Target, a YbgC/FadM family acyl-CoA thioesterase from Alphaproteobacteria (possibly one domain of a longer protein): MMNNRNDIPLDGWIDAETCAHIYPLKVQYEDTDAGGVVYHANYLSYAERARSAGFTLMDIDQRQRLSDGKAFVVAGVDIQYHKPARLGDVITVVTKTERMTGAQVILNQQVISADDINLATLIVKVVYATLDGRPIRLDMDVKNKILATMPPQNHDIHN

Starting binder, a nanobody of 119 residues: EVQLQESGGGLVQAGGSLRLSCAASGRTFSTGLMGWFRQAPGKEREFVAEIFVNADLTYYADSVKGRFTISRDNAKNTVYLQMNSLKPEDTAVYYCAARRVLSRRSRYWGQGTQVTVSS

This is the structural model for those sequences.
């Protein structure tokens, strides 16, 4: 039985026990190749949408920070493809904070099928930076919001 | 319906170790999250650990992090909780729980197994 999608929040939700961000979405034609299989690059887009939704739930205002000349940028992605998603599938991006340093957030993002099968695994390095690319330290506001909603498992935040 | 059977509880001295098992049976639909909760007398049931059984992604309550390890054996439909460096405050009934990833609030629950840690 399909979960009641009418009750799914636009930005997903933070799971109370695991503190993982849960972001469901449906595979559309635009995501797929000619065979109805999600084109591999679109997993990066799914993961990005989930990260943006998660920041919204953490009350991290990316628009305001961008207007201040600062942004969260992806410095690296390690992605492993396990099984394909197909047109019409309901899939879920599960995001967990692995580590947070003075300037970086390392995220584990899993793309999961409706049958809870792992389809892809991403390790994403996110860096806070000026628009010209200079890394800057995460301010206390960002650190506190991450710790309050999506704390890393090993709360090692020393720099 | 998913049925969950816990085992491995018992009495152990502080500093000791115990391994709990939870075997899942019943309907064949997937339950992508399995884990453990515990309830001490007079307290609310609290989260201990959970694993995404098909993604090898684990989560722990702060109070058990570094001491407890959750793992799985998918061939046996079984999830384990290895509990090391046990403390008297770990004394509780431990419940196995299972759910689908998209299930926001409901879980299948086992009957519980008692863990008692003596000083």
């Amino acid at each position: 039985m399909m979960n009641n999608r009418n009750d799914i929040p636009l930005d997903g939700w933070i799971d109370a026990e695991t503190c993982a961000h849960i972001y469901p979405l449906k595979v559309q034609y635009e995501d797929t190749d000619a065979g109805g299989v999600v084109y591999h690059a679109n997993y990066l887009s799914y993961a990005e949408r989930a990260r943006s939704a998660g920041f919204t739930l953490m009350d991290i205002d990316q628009r305001q920070r961008l207007s201040d000349g600062k942004a969260f940028v992806v410095a690296g992605v390690d992605i492993q493809y396990h099984k394909p998603a197909r047109l019409g599938d309901v899939i879920t991006v599960v995001t967990k904070t692995e580590r947070m340093t003075g300037a970086q957030v390392i995220l584990n993002q899993q793309v999961i099928s409706a049958d809870d099968i792992n389809l892809a695994t991403l390790i994403v390095k996110v860096v806070y930076a000026t628009l010209d690319g200079r890394p800057i330290r995460l301010d206390m506001d960002v650190k506190n919001k991450i710790l309050a909603t999506m704390p890393p498992q090993n709360h090692d935040i020393h720099n | 319906e998913v049925q969950l059977q816990e085992s491995g509880g018992g009495l152990v001295q502080a500093g000791g170790s115990l391994r709990l098992s939870c075997a899942a049976s019943g309907r064949t639909f997937s339950t992508g999250l399995m884990g453990w909760f515990r309830q001490a007398p007079g307290k609310e049931r609290e989260f201990v650990a959970e694993i995404f059984v098909n993604a090898d992604l684990t989560y722990y309550a702060d109070s058990v992090k570094g001491r407890f390890t959750i793992s799985r054996d998918n061939a046996k439909n079984t999830v384990y909780l290895q509990m090391n460096s046990l403390k008297p405050e770990d004394t509780a009934v431990y419940y196995c729980a299972a759910r689908r990833v998209l299930s926001r609030r409901s879980r299948y629950w086992g009957q519980g197994t008692q863990v008692t840690v003596s000083s």

Residues are numbered sequentially along each chain as shown, so the nanobody numbers do not follow an antibody scheme. Every structure and every effect on binding described here was computed with a structure prediction model; nothing was measured.

Enzymes of this family hydrolyse acyl-CoA thioesters. The patch of the target that the starting nanobody was modelled against mixes two characters. It is acidic in places, with D15 and E17 on one side and D115 and D116 on another. Between and around these lie greasier or neutral surfaces: W13, P24, T92 and V94, with K96 as a lone positive charge and Q110 close by.

The starting binder met this patch mostly with CDR2 and CDR3. In CDR3, R99, R100 and R107 paired with D15, D115 and E17, while L102 sat against P24 and T92. In CDR2, F52 lay on V94 and Y59 covered T18, A20 and K96. E50 sat near D15, an unfavorable pairing of like charges. From CDR1, the backbone of G32 hydrogen-bonded to D116.

## Step 1: R107Y

The first substitution was R107Y, near the end of CDR3. In the starting design, R107 formed a salt bridge with the target's E17.

With R107Y, the binder was predicted to hold the target about as firmly as before, so the starting design remained the working design. Y107 still reached E17, now through a hydrogen bond. The likely reason for the even result is that one polar contact replaced another, though an attraction between full charges was given up.

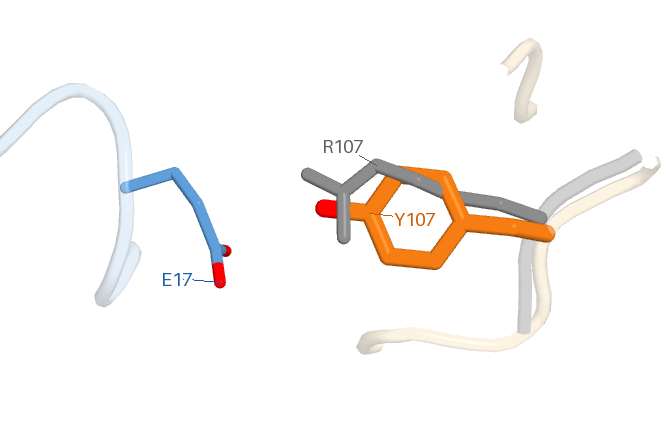
Close-up of R107Y, with the old side chain in gray, the new one in orange and the target's E17 in blue. In every panel, a dashed line is a polar contact in that particular model; the text follows the consensus of the predictions, so the two can differ.

## Step 2: R99P

R99 sits at the start of CDR3, where it made a salt bridge with the target's D15. The substitution was R99P, which exchanges a long, charged side chain for a compact, rigid one.

The predicted affinity of the R99P variant, set against the working design, came out far behind, and the substitution was dropped. The model could not place this variant on the target with confidence, so there are no new contacts to read. Proline has no charge to offer D15, which probably contributed.

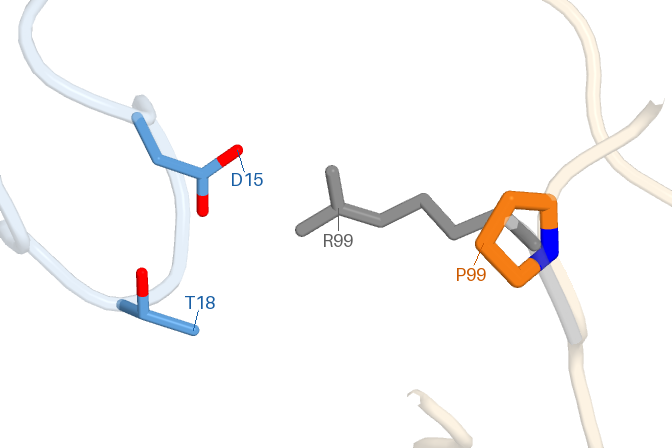
Close-up of R99P, laid onto the earlier design's pose, with the target's D15 and T18.

## Step 3: T58R and Y59T

Two neighboring CDR2 residues changed together. T58 had made a backbone hydrogen bond to K96, and Y59 had lain across T18, A20 and K96. The substitutions were T58R and Y59T, so the large side chain moved from one position to the next.

The binder bearing T58R and Y59T was predicted to engage the target more tightly than the working design did, and it became the new working design. T59 hydrogen-bonded to K96 and to the backbone of T18, while R58 made only slight contact with K96 and Q153. A small polar residue at 59 seems to suit this spot, but the two changes came together and the gain cannot be divided between them.

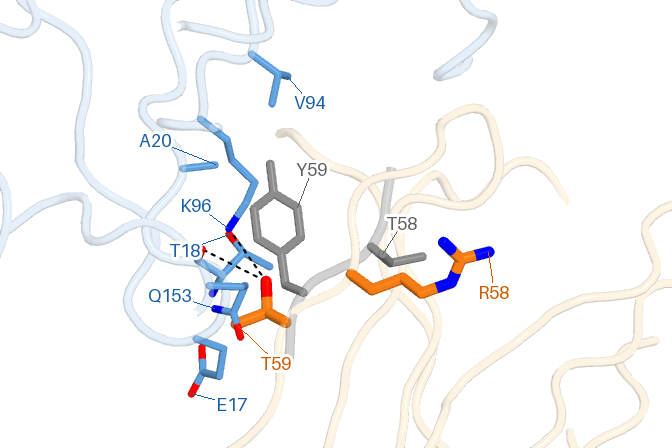
Close-up of Y59T and T58R, with the target's T18, A20, K96 and Q153 among the residues drawn.

## Step 4: F52Y and T59Y

The next pair also fell in CDR2. F52 packed against T18, A20 and V94, and T59 held the hydrogen bonds just described. F52Y added a hydroxyl to the ring, and T59Y put back the tyrosine of the starting design.

With F52Y and T59Y, the binder was predicted to hold the target less firmly, and the working design stood. Yet the contacts looked plentiful. Y52 hydrogen-bonded to T18 and still touched V94, Y59 spread over E17, T18, C19, K96 and Q153, and the backbone of Y60 gained a hydrogen bond to Q153. The one listed loss elsewhere was V101's packing on I112. These contacts do not explain the drop, and the pair leaves open which change was responsible.

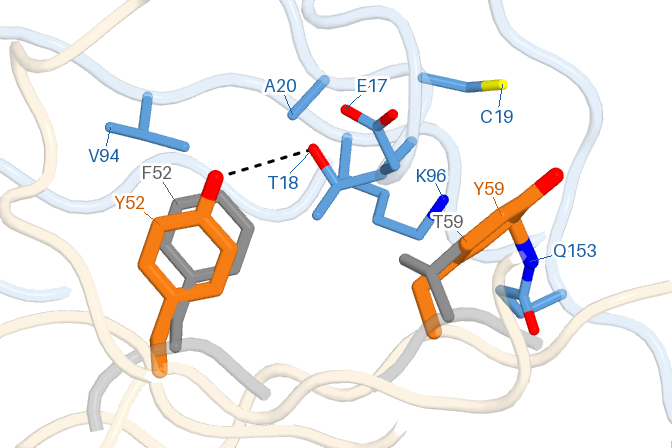
Close-up of T59Y and F52Y, with the target's T18, V94, K96 and Q153 among the residues drawn.

## Step 5: F52R and L102F

This step joined a CDR2 change to a CDR3 change. F52 still lay on T18, A20 and V94, and L102 was tucked against W13, P24 and T92. The substitutions were F52R, which brings in a positive charge, and L102F, which swaps one hydrophobic side chain for a bulkier one.

The predicted affinity of the F52R and L102F variant fell far behind that of the working design, which was kept. No trustworthy placement emerged, so the new side chains cannot be assigned contacts. A charge in place of F52's greasy contacts is a plausible culprit, but the extra bulk at 102 could equally be to blame.

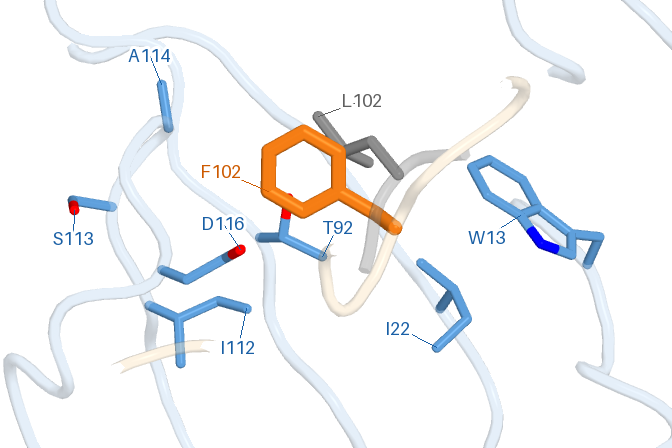
Close-up of L102F, with the target's W13, T92, I112 and D116 among the residues drawn.

## Step 6: A55T

A55, in CDR2, made a small contact with the target's Q110. A55T added a little bulk and a hydroxyl group.

The binder bearing A55T was predicted to engage the target more tightly than the working design did, and the substitution was carried forward. T55 kept its contact with Q110 and also reached N118. The slightly larger side chain probably covers more of this polar surface.

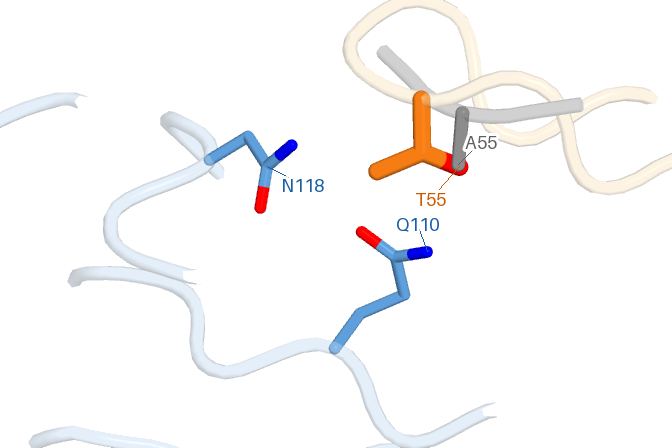
Close-up of A55T, with the target's Q110 and N118.

## Step 7: R100F

R100 lies in CDR3. It had bridged to D115 in the starting model, but in the working design it made only light contact with A114 and D116. R100F replaced its charge with an aromatic ring.

With R100F, the binder was predicted to hold the target far less firmly, and the working design did not change. The modelled complex lost its definition, leaving no reliable contacts for F100. Losing a positive charge beside acidic D116 probably hurt, though such light contacts do not account for so large a drop.

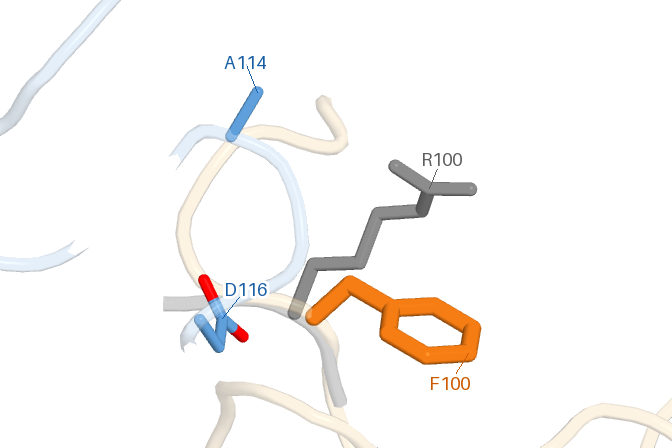
Close-up of R100F, laid onto the earlier design's pose, with the target's A114 and D116.

## Step 8: G32P

G32, in CDR1, touched the target through its backbone, which hydrogen-bonded to D116. The substitution was G32P.

The predicted affinity of the G32P variant was far behind that of the working design, so glycine stayed. The model gave no dependable position for the variant. Glycine is the most flexible residue and proline among the most rigid, so the loop may no longer have been able to take the shape this contact needs.

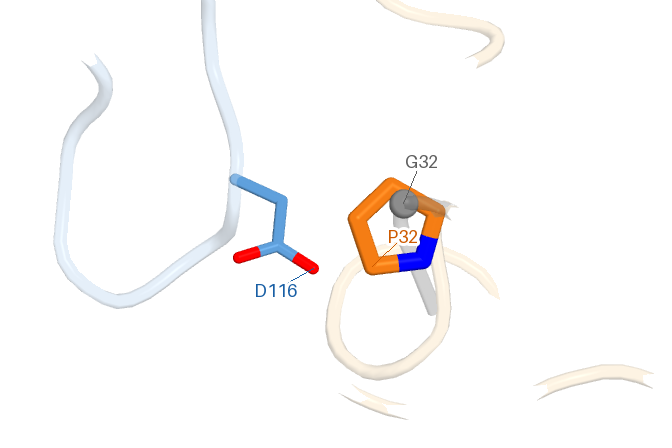
Close-up of G32P, laid onto the earlier design's pose, with the target's D116.

## Step 9: R100Y

Position 100 was changed again, this time to tyrosine. The starting point was the same arginine, lightly touching A114 and D116. Unlike phenylalanine, tyrosine carries a hydroxyl that can form hydrogen bonds.

The binder bearing R100Y was predicted to engage the target far less tightly than the working design did, and it was set aside. Again the pose was too uncertain to interpret. Since F100 and Y100 both lack arginine's positive charge, and the hydroxyl did not rescue the variant, charge is the likelier requirement here.

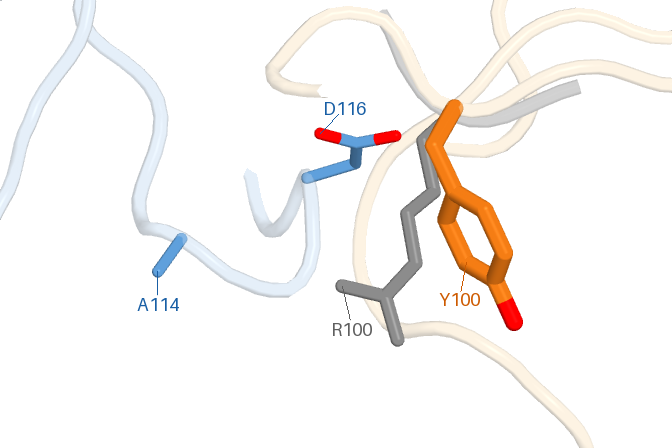
Close-up of R100Y, laid onto the earlier design's pose, with the target's A114 and D116.

## Step 10: R99W

R99 still held its salt bridge with D15. R99W gave up that charge for the largest aromatic side chain.

With R99W, the binder was predicted to hold the target more firmly, and it became the new working design. W99 packed on T18, and the whole pose shifted. F37 and F47 now rested on T18, and R45 formed a salt bridge with E17. F47 left E17, F52 left T18, and E50 was no longer beside D15. The broad ring probably offers more packing surface, but with so much movement the gain cannot be pinned to W99's own contact.

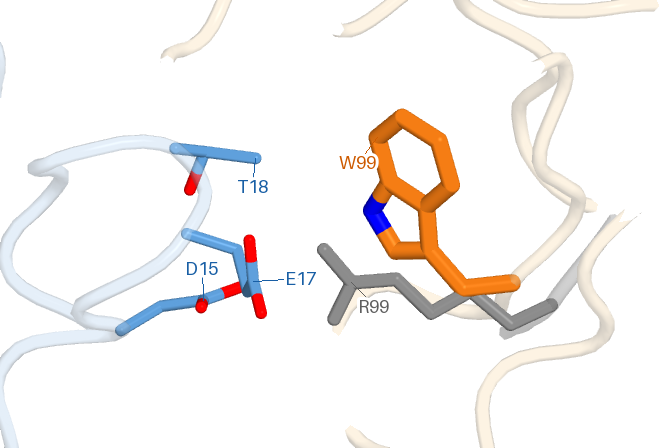
Close-up of R99W, with the target's D15, E17 and T18.

## Step 11: R104Y and R107Y

Two CDR3 arginines changed together. In the shifted pose, R104 hydrogen-bonded to the backbone of D7 and packed on P9 and W13, while R107 bridged to D15 and lay against E17. Both became tyrosine.

The predicted affinity of the R104Y and R107Y variant came out far behind that of the working design, which was retained. The binder could not be docked with any certainty. Removing two positive charges from a region containing D7, D15 and E17 is a reasonable explanation. R107Y alone had been neutral in step 1, but that was in a different pose, so the blame cannot be assigned.

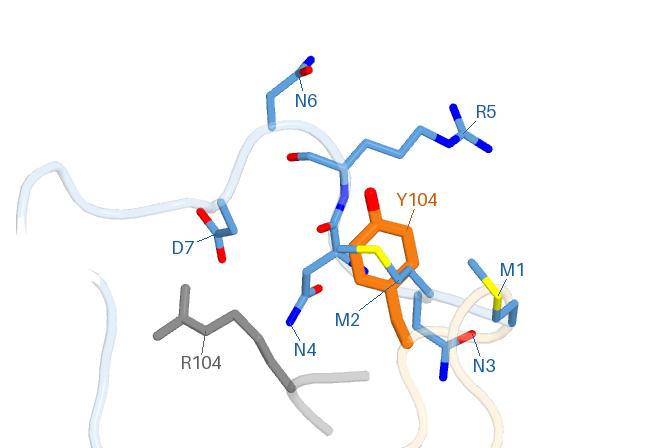
Close-up of R104Y, laid onto the earlier design's pose, with the target's D7 among the N-terminal residues drawn.

## Step 12: W99N

W99, now packed on T18, was replaced by asparagine, a much smaller polar residue.

The binder bearing W99N was predicted to engage the target far less tightly than the working design did, and tryptophan was kept. The variant had no well-defined pose. Asparagine has neither the tryptophan's surface nor the earlier arginine's charge and reach, which fits the loss.

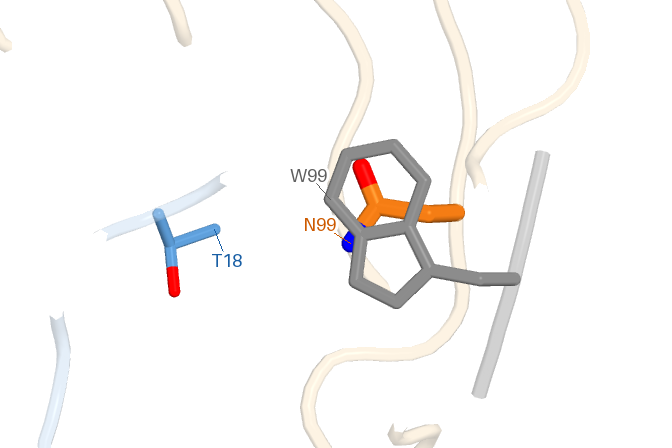
Close-up of W99N, with the target's T18.

## Step 13: E50Y

Since the pose shift, E50 in CDR2 had formed a salt bridge with the target's K96. E50Y removed the negative charge and brought in an aromatic ring.

With E50Y, the binder was predicted to hold the target far less firmly, and E50 remained. The model no longer settled on one arrangement of the two proteins. The simplest inference is that K96 lost its charged partner.

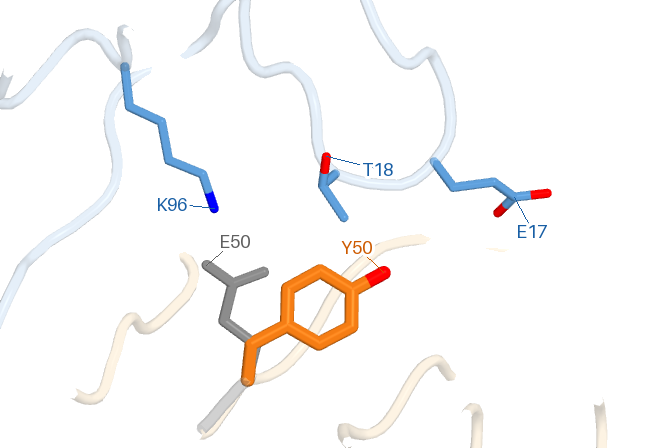
Close-up of E50Y, laid onto the earlier design's pose, with the target's E17, T18 and K96.

## Step 14: V101N

V101, in the middle of CDR3, packed on T92, I112 and D116, and its backbone hydrogen-bonded to D116. V101N kept the side chain modest in size but made it polar.

The predicted affinity of the V101N variant was far behind that of the working design, and valine stayed. Nothing firm can be said about where N101 would sit. A polar side chain is probably a poor match for the hydrophobic contact with I112.

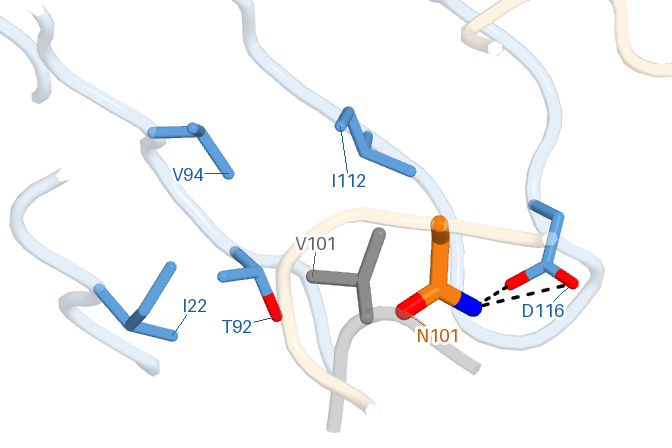
Close-up of V101N, with the target's T92, I112 and D116 among the residues drawn.

## Step 15: R104L

This step tested R104 by itself. It still hydrogen-bonded to the backbone of D7 and packed on P9 and W13. R104L kept a hydrophobic side chain there but removed the charge and the capacity for side-chain hydrogen bonds.

The binder bearing R104L was predicted to engage the target far less tightly than the working design did, so R104 was kept. The interface was not resolved well enough to show what L104 touches. Packing on P9 and W13 alone is apparently not enough, and the lost polar contact with D7 is a likely reason.

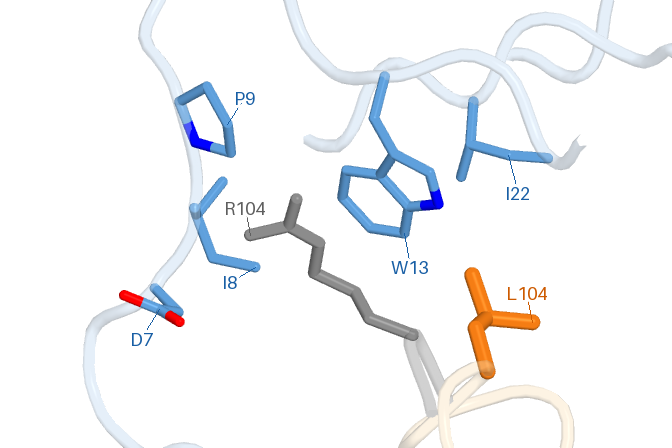
Close-up of R104L, laid onto the earlier design's pose, with the target's D7, P9 and W13 among the residues drawn.

## The final design

The best design was the one reached at step 10, carrying A55T, T58R, Y59T and R99W: EVQLQESGGGLVQAGGSLRLSCAASGRTFSTGLMGWFRQAPGKEREFVAEIFVNTDLRTYADSVKGRFTISRDNAKNTVYLQMNSLKPEDTAVYYCAAWRVLSRRSRYWGQGTQVTVSS

It was predicted to bind far more strongly than the starting design, with a confidently modelled interface.

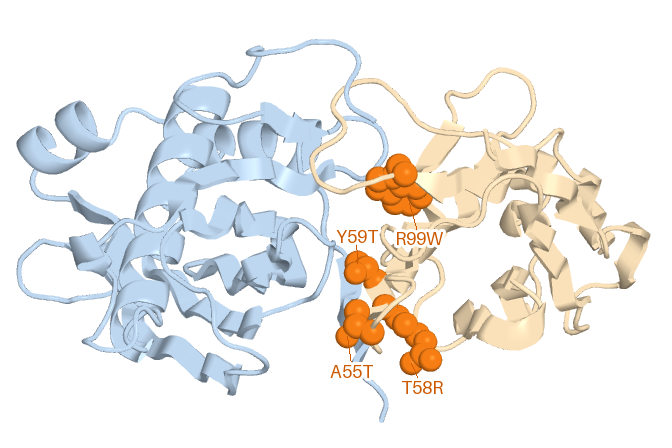
The whole final complex, with the target in pale blue, the binder in pale orange and the side chains that differ from the start as orange spheres.

## What this target wants from a binder

The predictions favor a CDR3 that combines positive charge with hydrophobic packing. At 100, arginine is preferred beside A114 and D116, since both aromatic replacements failed badly. At 104, arginine is favored near D7, P9 and W13; leucine alone was enough to undo the predicted binding. R107 pairs with D15 in the final model, but its own importance there is untested. V101 should stay hydrophobic against T92 and I112.

Position 99 appears to need a side chain with reach or surface. Arginine served in the earlier pose, tryptophan did better, and proline and asparagine did very poorly.

In CDR2, the predictions favor a negative charge at 50 to meet K96, and threonine over alanine at 55, although T55 has no notable contact in the final model. Arginine at 58 with threonine at 59 is favored as a pair. F52 and L102 are best left hydrophobic, a tentative lesson because they were changed only alongside other residues. In CDR1, G32 should not become proline.

Above all, the predictions advise against stripping arginines from CDR3 where they face the target's acidic patches, and against putting small or rigid residues at 99. They also show that a longer list of contacts, as in step 4, does not guarantee a better predicted binder.